Mutating a minibinder against a cupin domain protein

The target was an (S)-ureidoglycine aminohydrolase cupin domain-containing protein.

Target sequence: MSDRLIRFDKAAMEPETGAPDKAKVRSGRPTQKTWNFEDDGNGLFAGIWESSAGEWDVEYTEWEFFHILEGVSVLTEEGGEPVKLTAGDSFVIRPGFKGRWRVVEPTKKHYVVKV

Starting binder: MSKKLRKALKEVVKNRKVSFGQFQGQTKLRERMALAMLKYSLDNDDEKSYEYFLKRGFEIKYVKKVIKAYREELKKQ

Every structure and every change in binding described here was computed, not measured.

Design 1. Under S19P/Q24H, the binder's predicted affinity fell. Both sites lay in a binder loop. Histidine added a hydrogen bond to target W56, but proline, which has no donor, lost serine's bond to the backbone of target E59. The starting binder remained the working design.

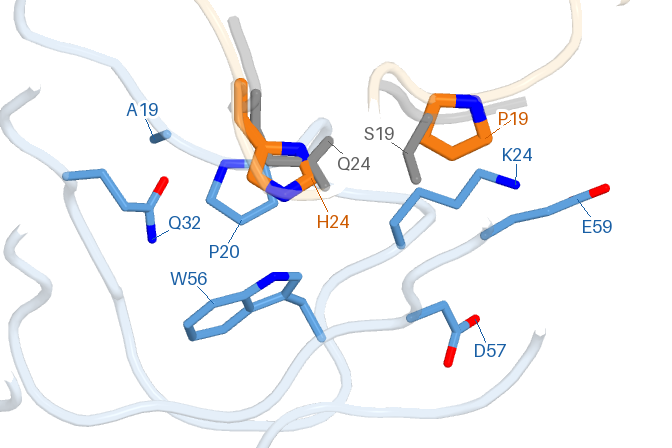
S19P/Q24H beside target P20, W56 and E59, with old side chains gray, new ones orange and target residues blue. Only one of the repeated predictions is pictured each time, with dashes for its possible hydrogen bonds; the text counts only contacts that most of the models share.

Design 2. Q24M/R32Y was predicted to be a far worse binder than the working design. Methionine touched more of the target, but tyrosine, in helix 2, gave up arginine's salt bridge to target D39. Binder R16 also lost its bridge to target E62. Extra packing perhaps could not replace two charge pairs.

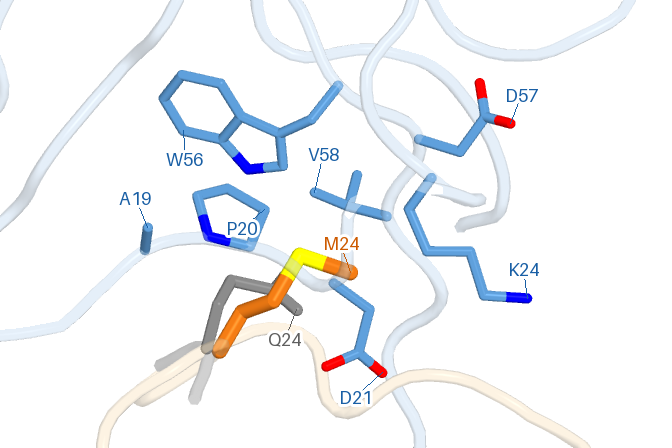
Q24M near target P20, K24 and W56.

Design 3. The F23Q/Y40Q variant was modelled to associate more readily, and it became the working design. In the loop, glutamine only grazed target T34, W49 and Y111, where phenylalanine had packed. In helix 2, Q40 hydrogen-bonded to target K114 and the V115 backbone, whereas tyrosine had made no lasting contact. Those bonds may have outweighed the lost packing.

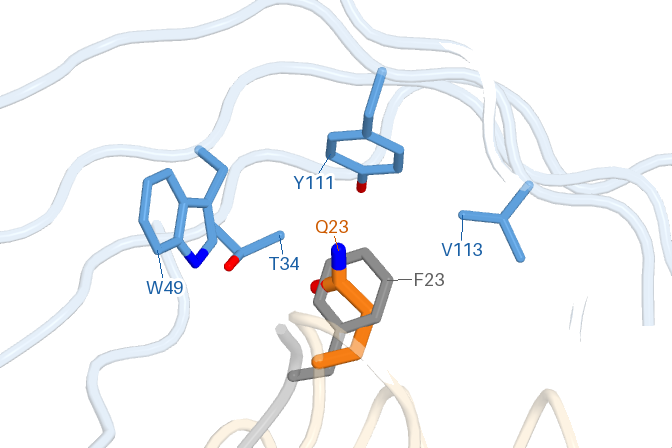
F23Q with target T34, W49, Y111 and V113.

Design 4. With S19P/Q24E, the predicted hold on the target was looser. Glutamate formed a salt bridge with target K24, but serine's hydrogen bond to that lysine disappeared, as did glutamine's to the target D57 backbone. The bridge from binder R16 to target E62 also went, so the new charge pair came with several losses.

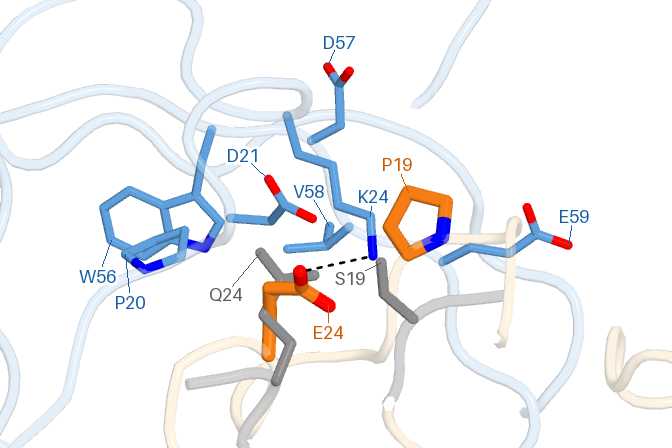
S19P/Q24E near target K24, D57 and E59.

Design 5. Under R16L/Q23I, computed affinity dropped sharply. Leucine, in the loop, kept neither arginine's hydrogen bond to target T61 nor its bridge to E62. Isoleucine packed against target T34, but binder Q26 lost its hydrogen bond there. A hydrophobic group may have been a poor neighbour for that hydroxyl.

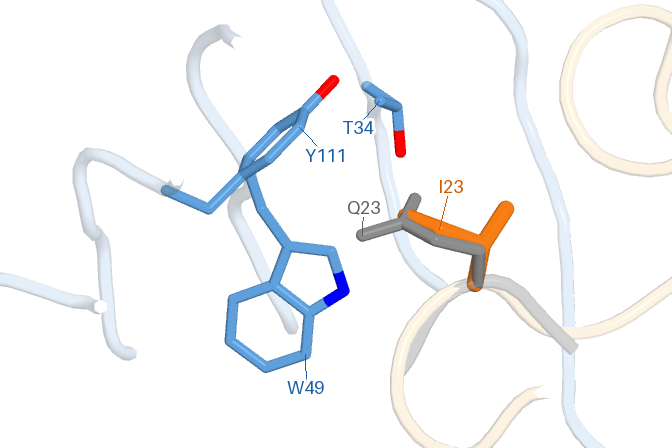
Q23I beside target T34, W49 and Y111.

Design 6. R16Q/Q22G/K28R/Q40M was predicted to bind better and became the working design. Glycine gave up contacts around target W49 and Y60 for a backbone hydrogen bond to E62, and binder Q23 gained a bond to target T34. R28 kept lysine's contacts with target E16, while M40 traded hydrogen bonds for packing on target N42. Q16 made no steady contact, so R16's bridge appeared dispensable here. Glycine may have let the loop settle differently, though no mutation was tested alone.

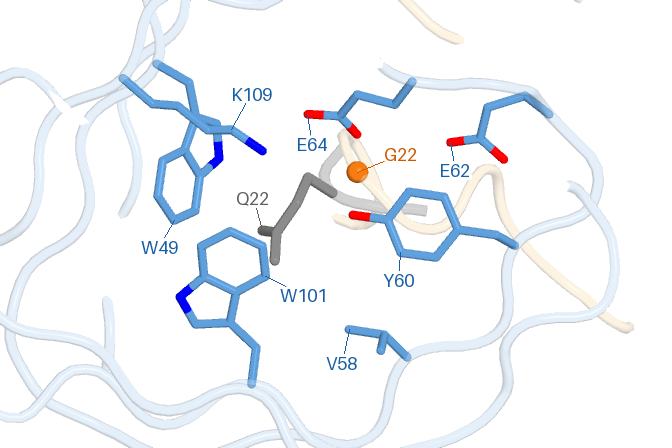
Q22G among target W49, Y60 and E62.

Design 7. The Q26E/L29I variant was modelled to associate less readily. Glutamate kept the loop's contacts but placed a negative charge beside target E16, a possible source of repulsion. In helix 2, branched isoleucine touched target T34 and lost leucine's packing against F45.

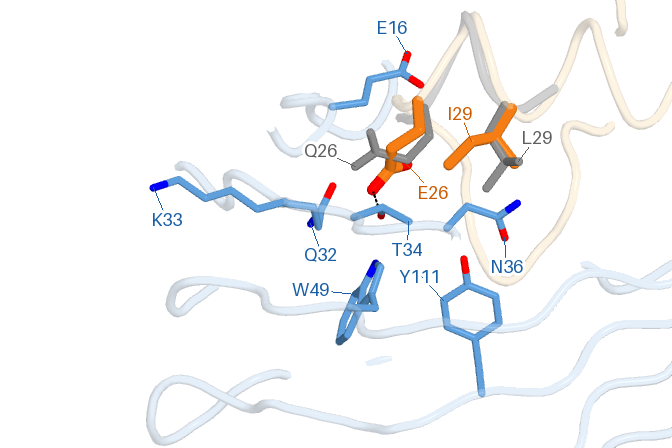
Q26E/L29I near target E16, T34 and N36.

Design 8. T27V/L29N/R32H/M33I made the predicted hold much looser. All four mutations lay in helix 2, and the binder shifted on the target. Positions 27 and 29 lost their backbone hydrogen bonds to target E16, and asparagine abandoned leucine's packing on target N36 and F45. Histidine lost the bridge to target D39, and isoleucine no longer reached target V113. The helix seemed to have lost several anchors at once.

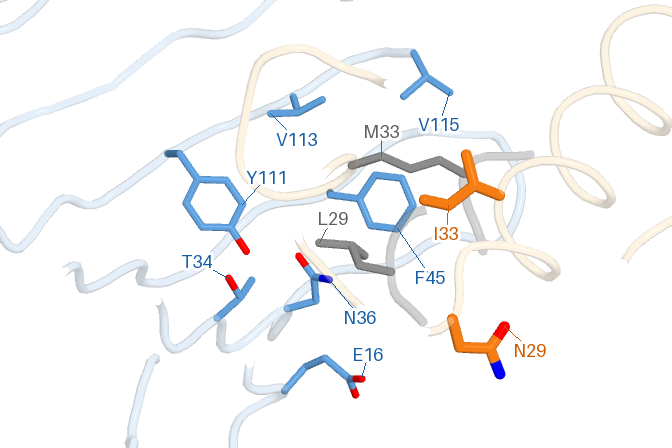
L29N/M33I with target E16, N36, F45 and V113.

Design 9. Under V18R/G22E/G25L/M40Y, predicted affinity fell steeply. In the loop, glutamate paired with target K109 but sat near the like-charged E64, and glycine's backbone bond to target E62 was gone. Leucine packed on target A19 and P20, while arginine lost valine's contact with target E59 and tyrosine lost methionine's with N42. Binder G21, Q23 and Q24 also lost hydrogen bonds, suggesting that the larger side chains disturbed the loop.

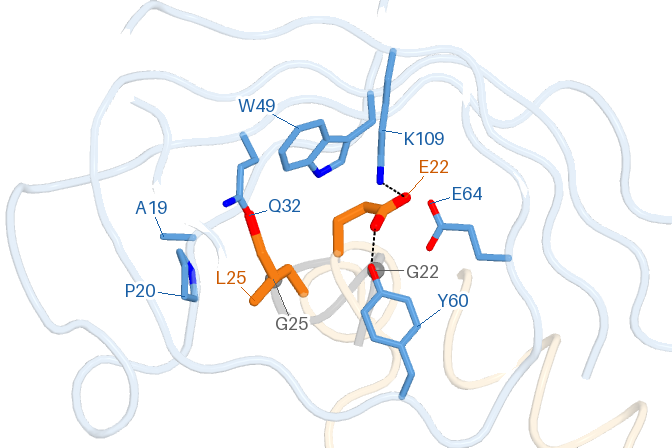
G22E/G25L near target A19, P20, E64 and K109.

Design 10. K17G/R56H was computed to be a far worse binder than the working design. The loop lysine had only brushed target K24, and histidine, in helix 3, still rested against target T61 as arginine had. The contacts did not explain so large a drop.

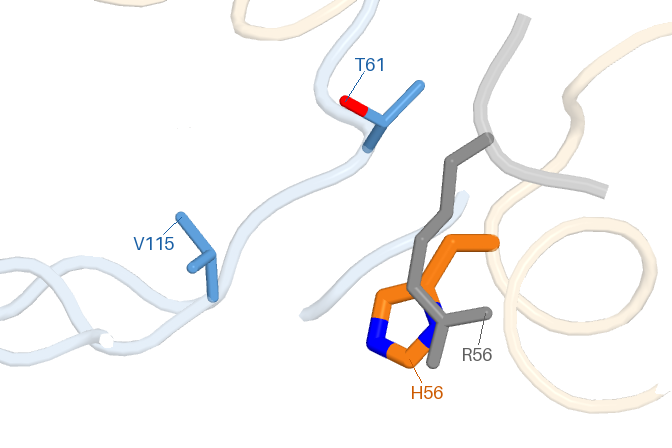
R56H beside target T61 and V115.

Design 11. The K39F/R56L variant was modelled to associate far less readily. Position 39, in helix 2, still only skimmed target G41, and leucine still packed on target T61. Again the contacts offered no explanation. Like design 10, this one removed two positive charges, which might have mattered against an acidic target.

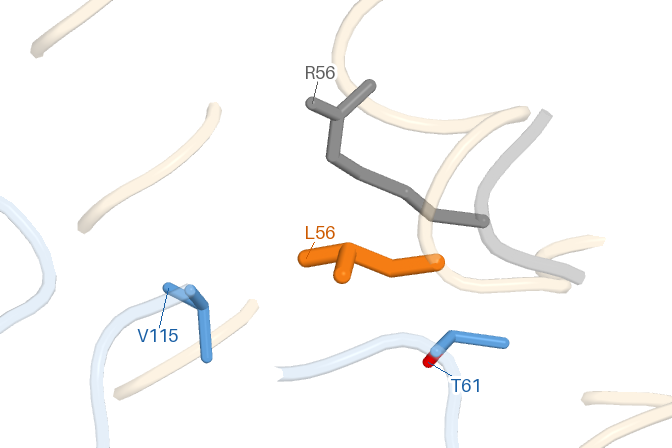
R56L beside target T61 and V115.

Design 12. With Q26P/R28K, the computed hold was looser. Lysine preserved arginine's contacts with target E16, but proline lost all of glutamine's contacts with target E16 and T34. Further back along the loop, binder G21 and G22 lost backbone bonds to target E59 and E62, perhaps because proline constrained the chain.

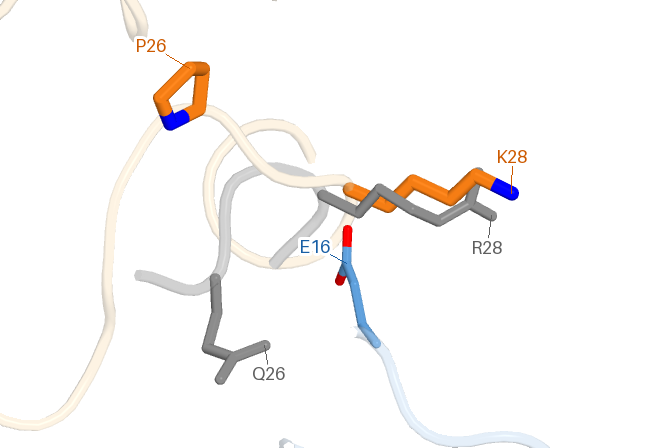
Q26P/R28K near target E16, with the old binder laid onto the new pose.

Design 13. Under G22Y/Q26S/K39Q/Y52F, predicted affinity declined greatly. Tyrosine packed against target Y60, E64, Y111 and V113, but glycine's bond to E62 vanished, along with binder G21's to target E59. Serine bonded to target E16 while giving up T34. Positions 39 and 52, the latter in helix 3, had hardly touched the target. Bulk at position 22 may again have upset the loop.

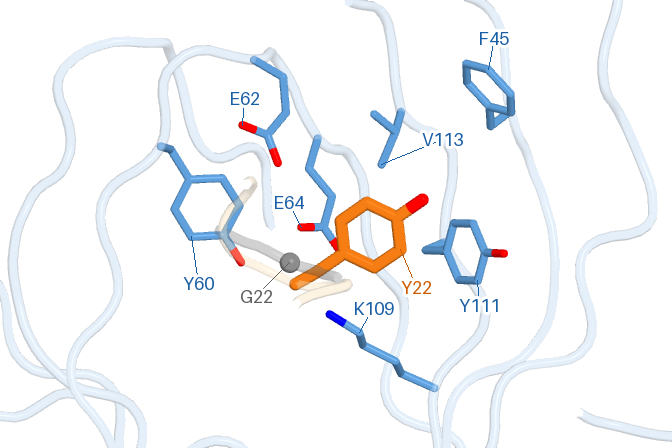
G22Y among target Y60, E62, E64 and Y111.

Design 14. Q26M/R28K was predicted to bind better and became the working design. Methionine lost glutamine's hydrogen bond but lay across two target strands, touching E16, T17, G18, Q32, K33 and T34. Lysine kept the same contacts with target E16. Design 12 also carried R28K, so methionine was favored over proline at position 26, plausibly because its long, flexible side chain fitted this surface.

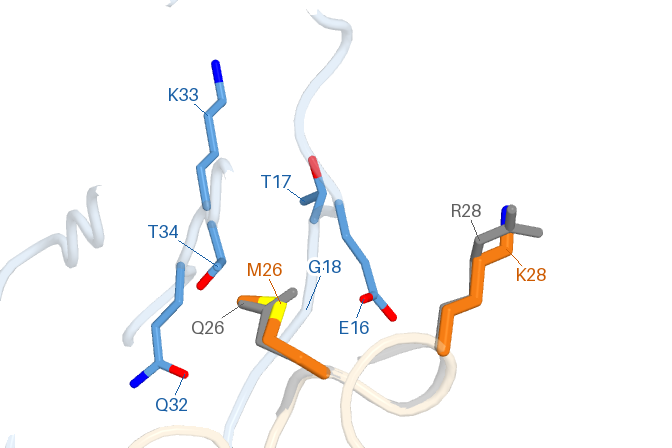
Q26M/R28K with target E16, T17, G18, Q32, K33 and T34.

Design 15. The G21D/Q24R/R32V/R56E variant was modelled to associate far less readily. It could not be placed reliably on the target, so its contacts were unknown. Valine could not have kept the bridge to target D39, and aspartate replaced a glycine bonded to target E59 and E62, where negative charge was probably unwelcome.

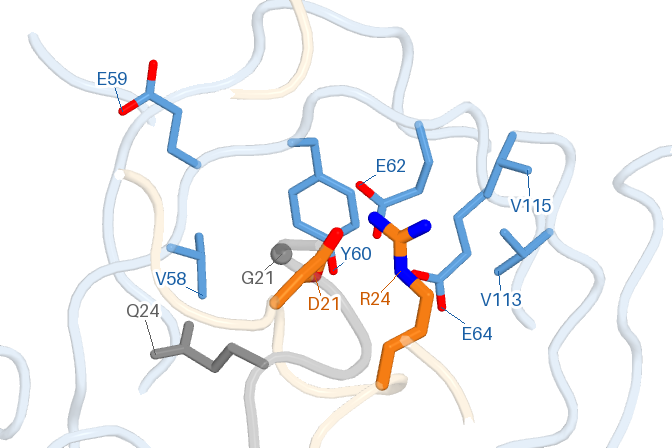
G21D/Q24R near target V58, E59 and E62, with the variant laid onto the earlier design's pose.

Design 16. K28Q/R32K/M33A/M40I loosened the predicted hold. Glutamine kept the contacts with target E16, but lysine, despite its charge, did not reproduce arginine's bridge to target D39. Alanine no longer reached target V115, and isoleucine lost both G43 and V115. Helix 2 seemed to need the reach of its longer side chains.

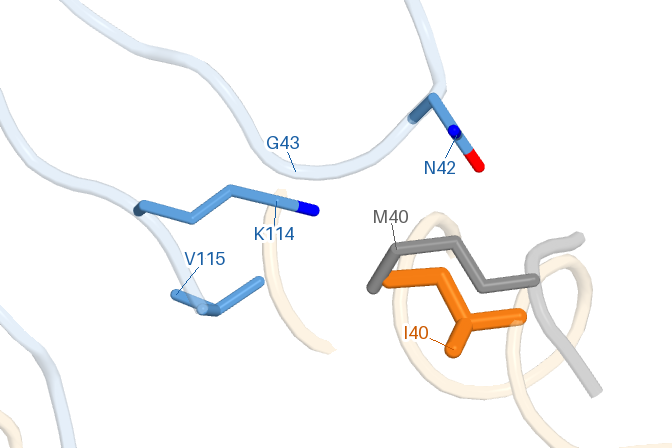
M40I near target N42, G43 and V115.

Design 17. Under G21Y/Q24L/M40F/Y52E, computed affinity fell a long way. Tyrosine bonded to target E64 and K109, and leucine packed against target W49 and W56, but the loop's hydrogen bonds to target D57, E59 and E62 were lost. Phenylalanine kept most of methionine's contacts, and glutamate made no steady ones. The new contacts apparently could not replace the loop's original bonds.

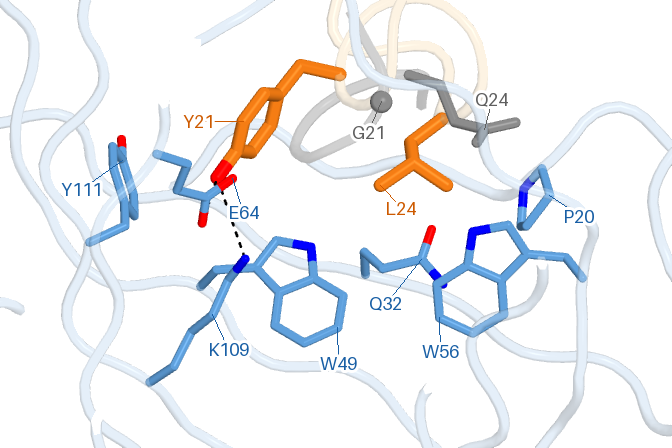
G21Y/Q24L among target W49, W56, E64 and K109.

The best overall was design 14, which carried R16Q/Q22G/F23Q/Q26M/Y40M relative to the start. It had a confidently modelled interface and was predicted to bind far better than the starting binder.

Final binder: MSKKLRKALKEVVKNQKVSFGGQQGMTKLRERMALAMLKMSLDNDDEKSYEYFLKRGFEIKYVKKVIKAYREELKKQ

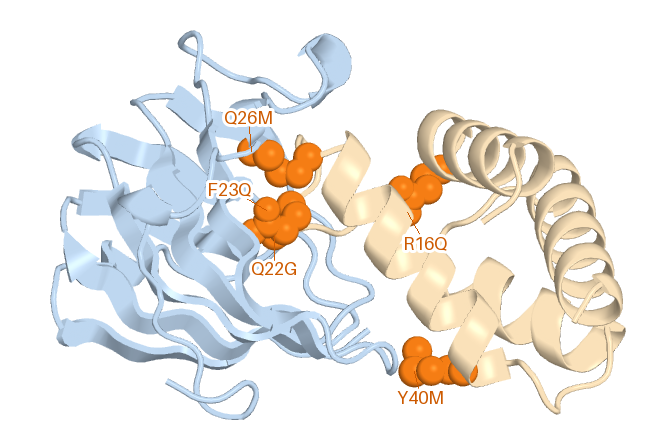
The final complex, with the target pale blue, the binder pale orange and side chains that differ from the start as orange spheres.

Because mutations always came in groups, preferences at single positions remained inferences. In the binder's loop, the predictions favored glycines at 21 and 22, whose backbones bonded to target E59 and E62. They favored glutamines at 23 and 24, bonding to target T34 and the D57 backbone, and methionine at 26 to span the neighbouring strands. Binder V18 and F20 supplied packing on either side of target E62.

In helix 2, the predictions favored keeping the backbone of residues 27 to 29 bonded to target E16, with arginine at 32 pairing with target D39. Around target F45 and V115, they favored the hydrophobic side chains of binder L29, M33, M37 and M40. In helix 3, every design that replaced R56, beside target T61, was predicted to bind far worse.

The predictions argued against proline at binder positions 19 and 26, bulk at the loop glycines, shorter side chains on the contact face of helix 2, and negative charge beside the target's glutamates. Above all, they discouraged gaining side-chain contacts at the expense of the loop's hydrogen bonds to target D57, E59 and E62.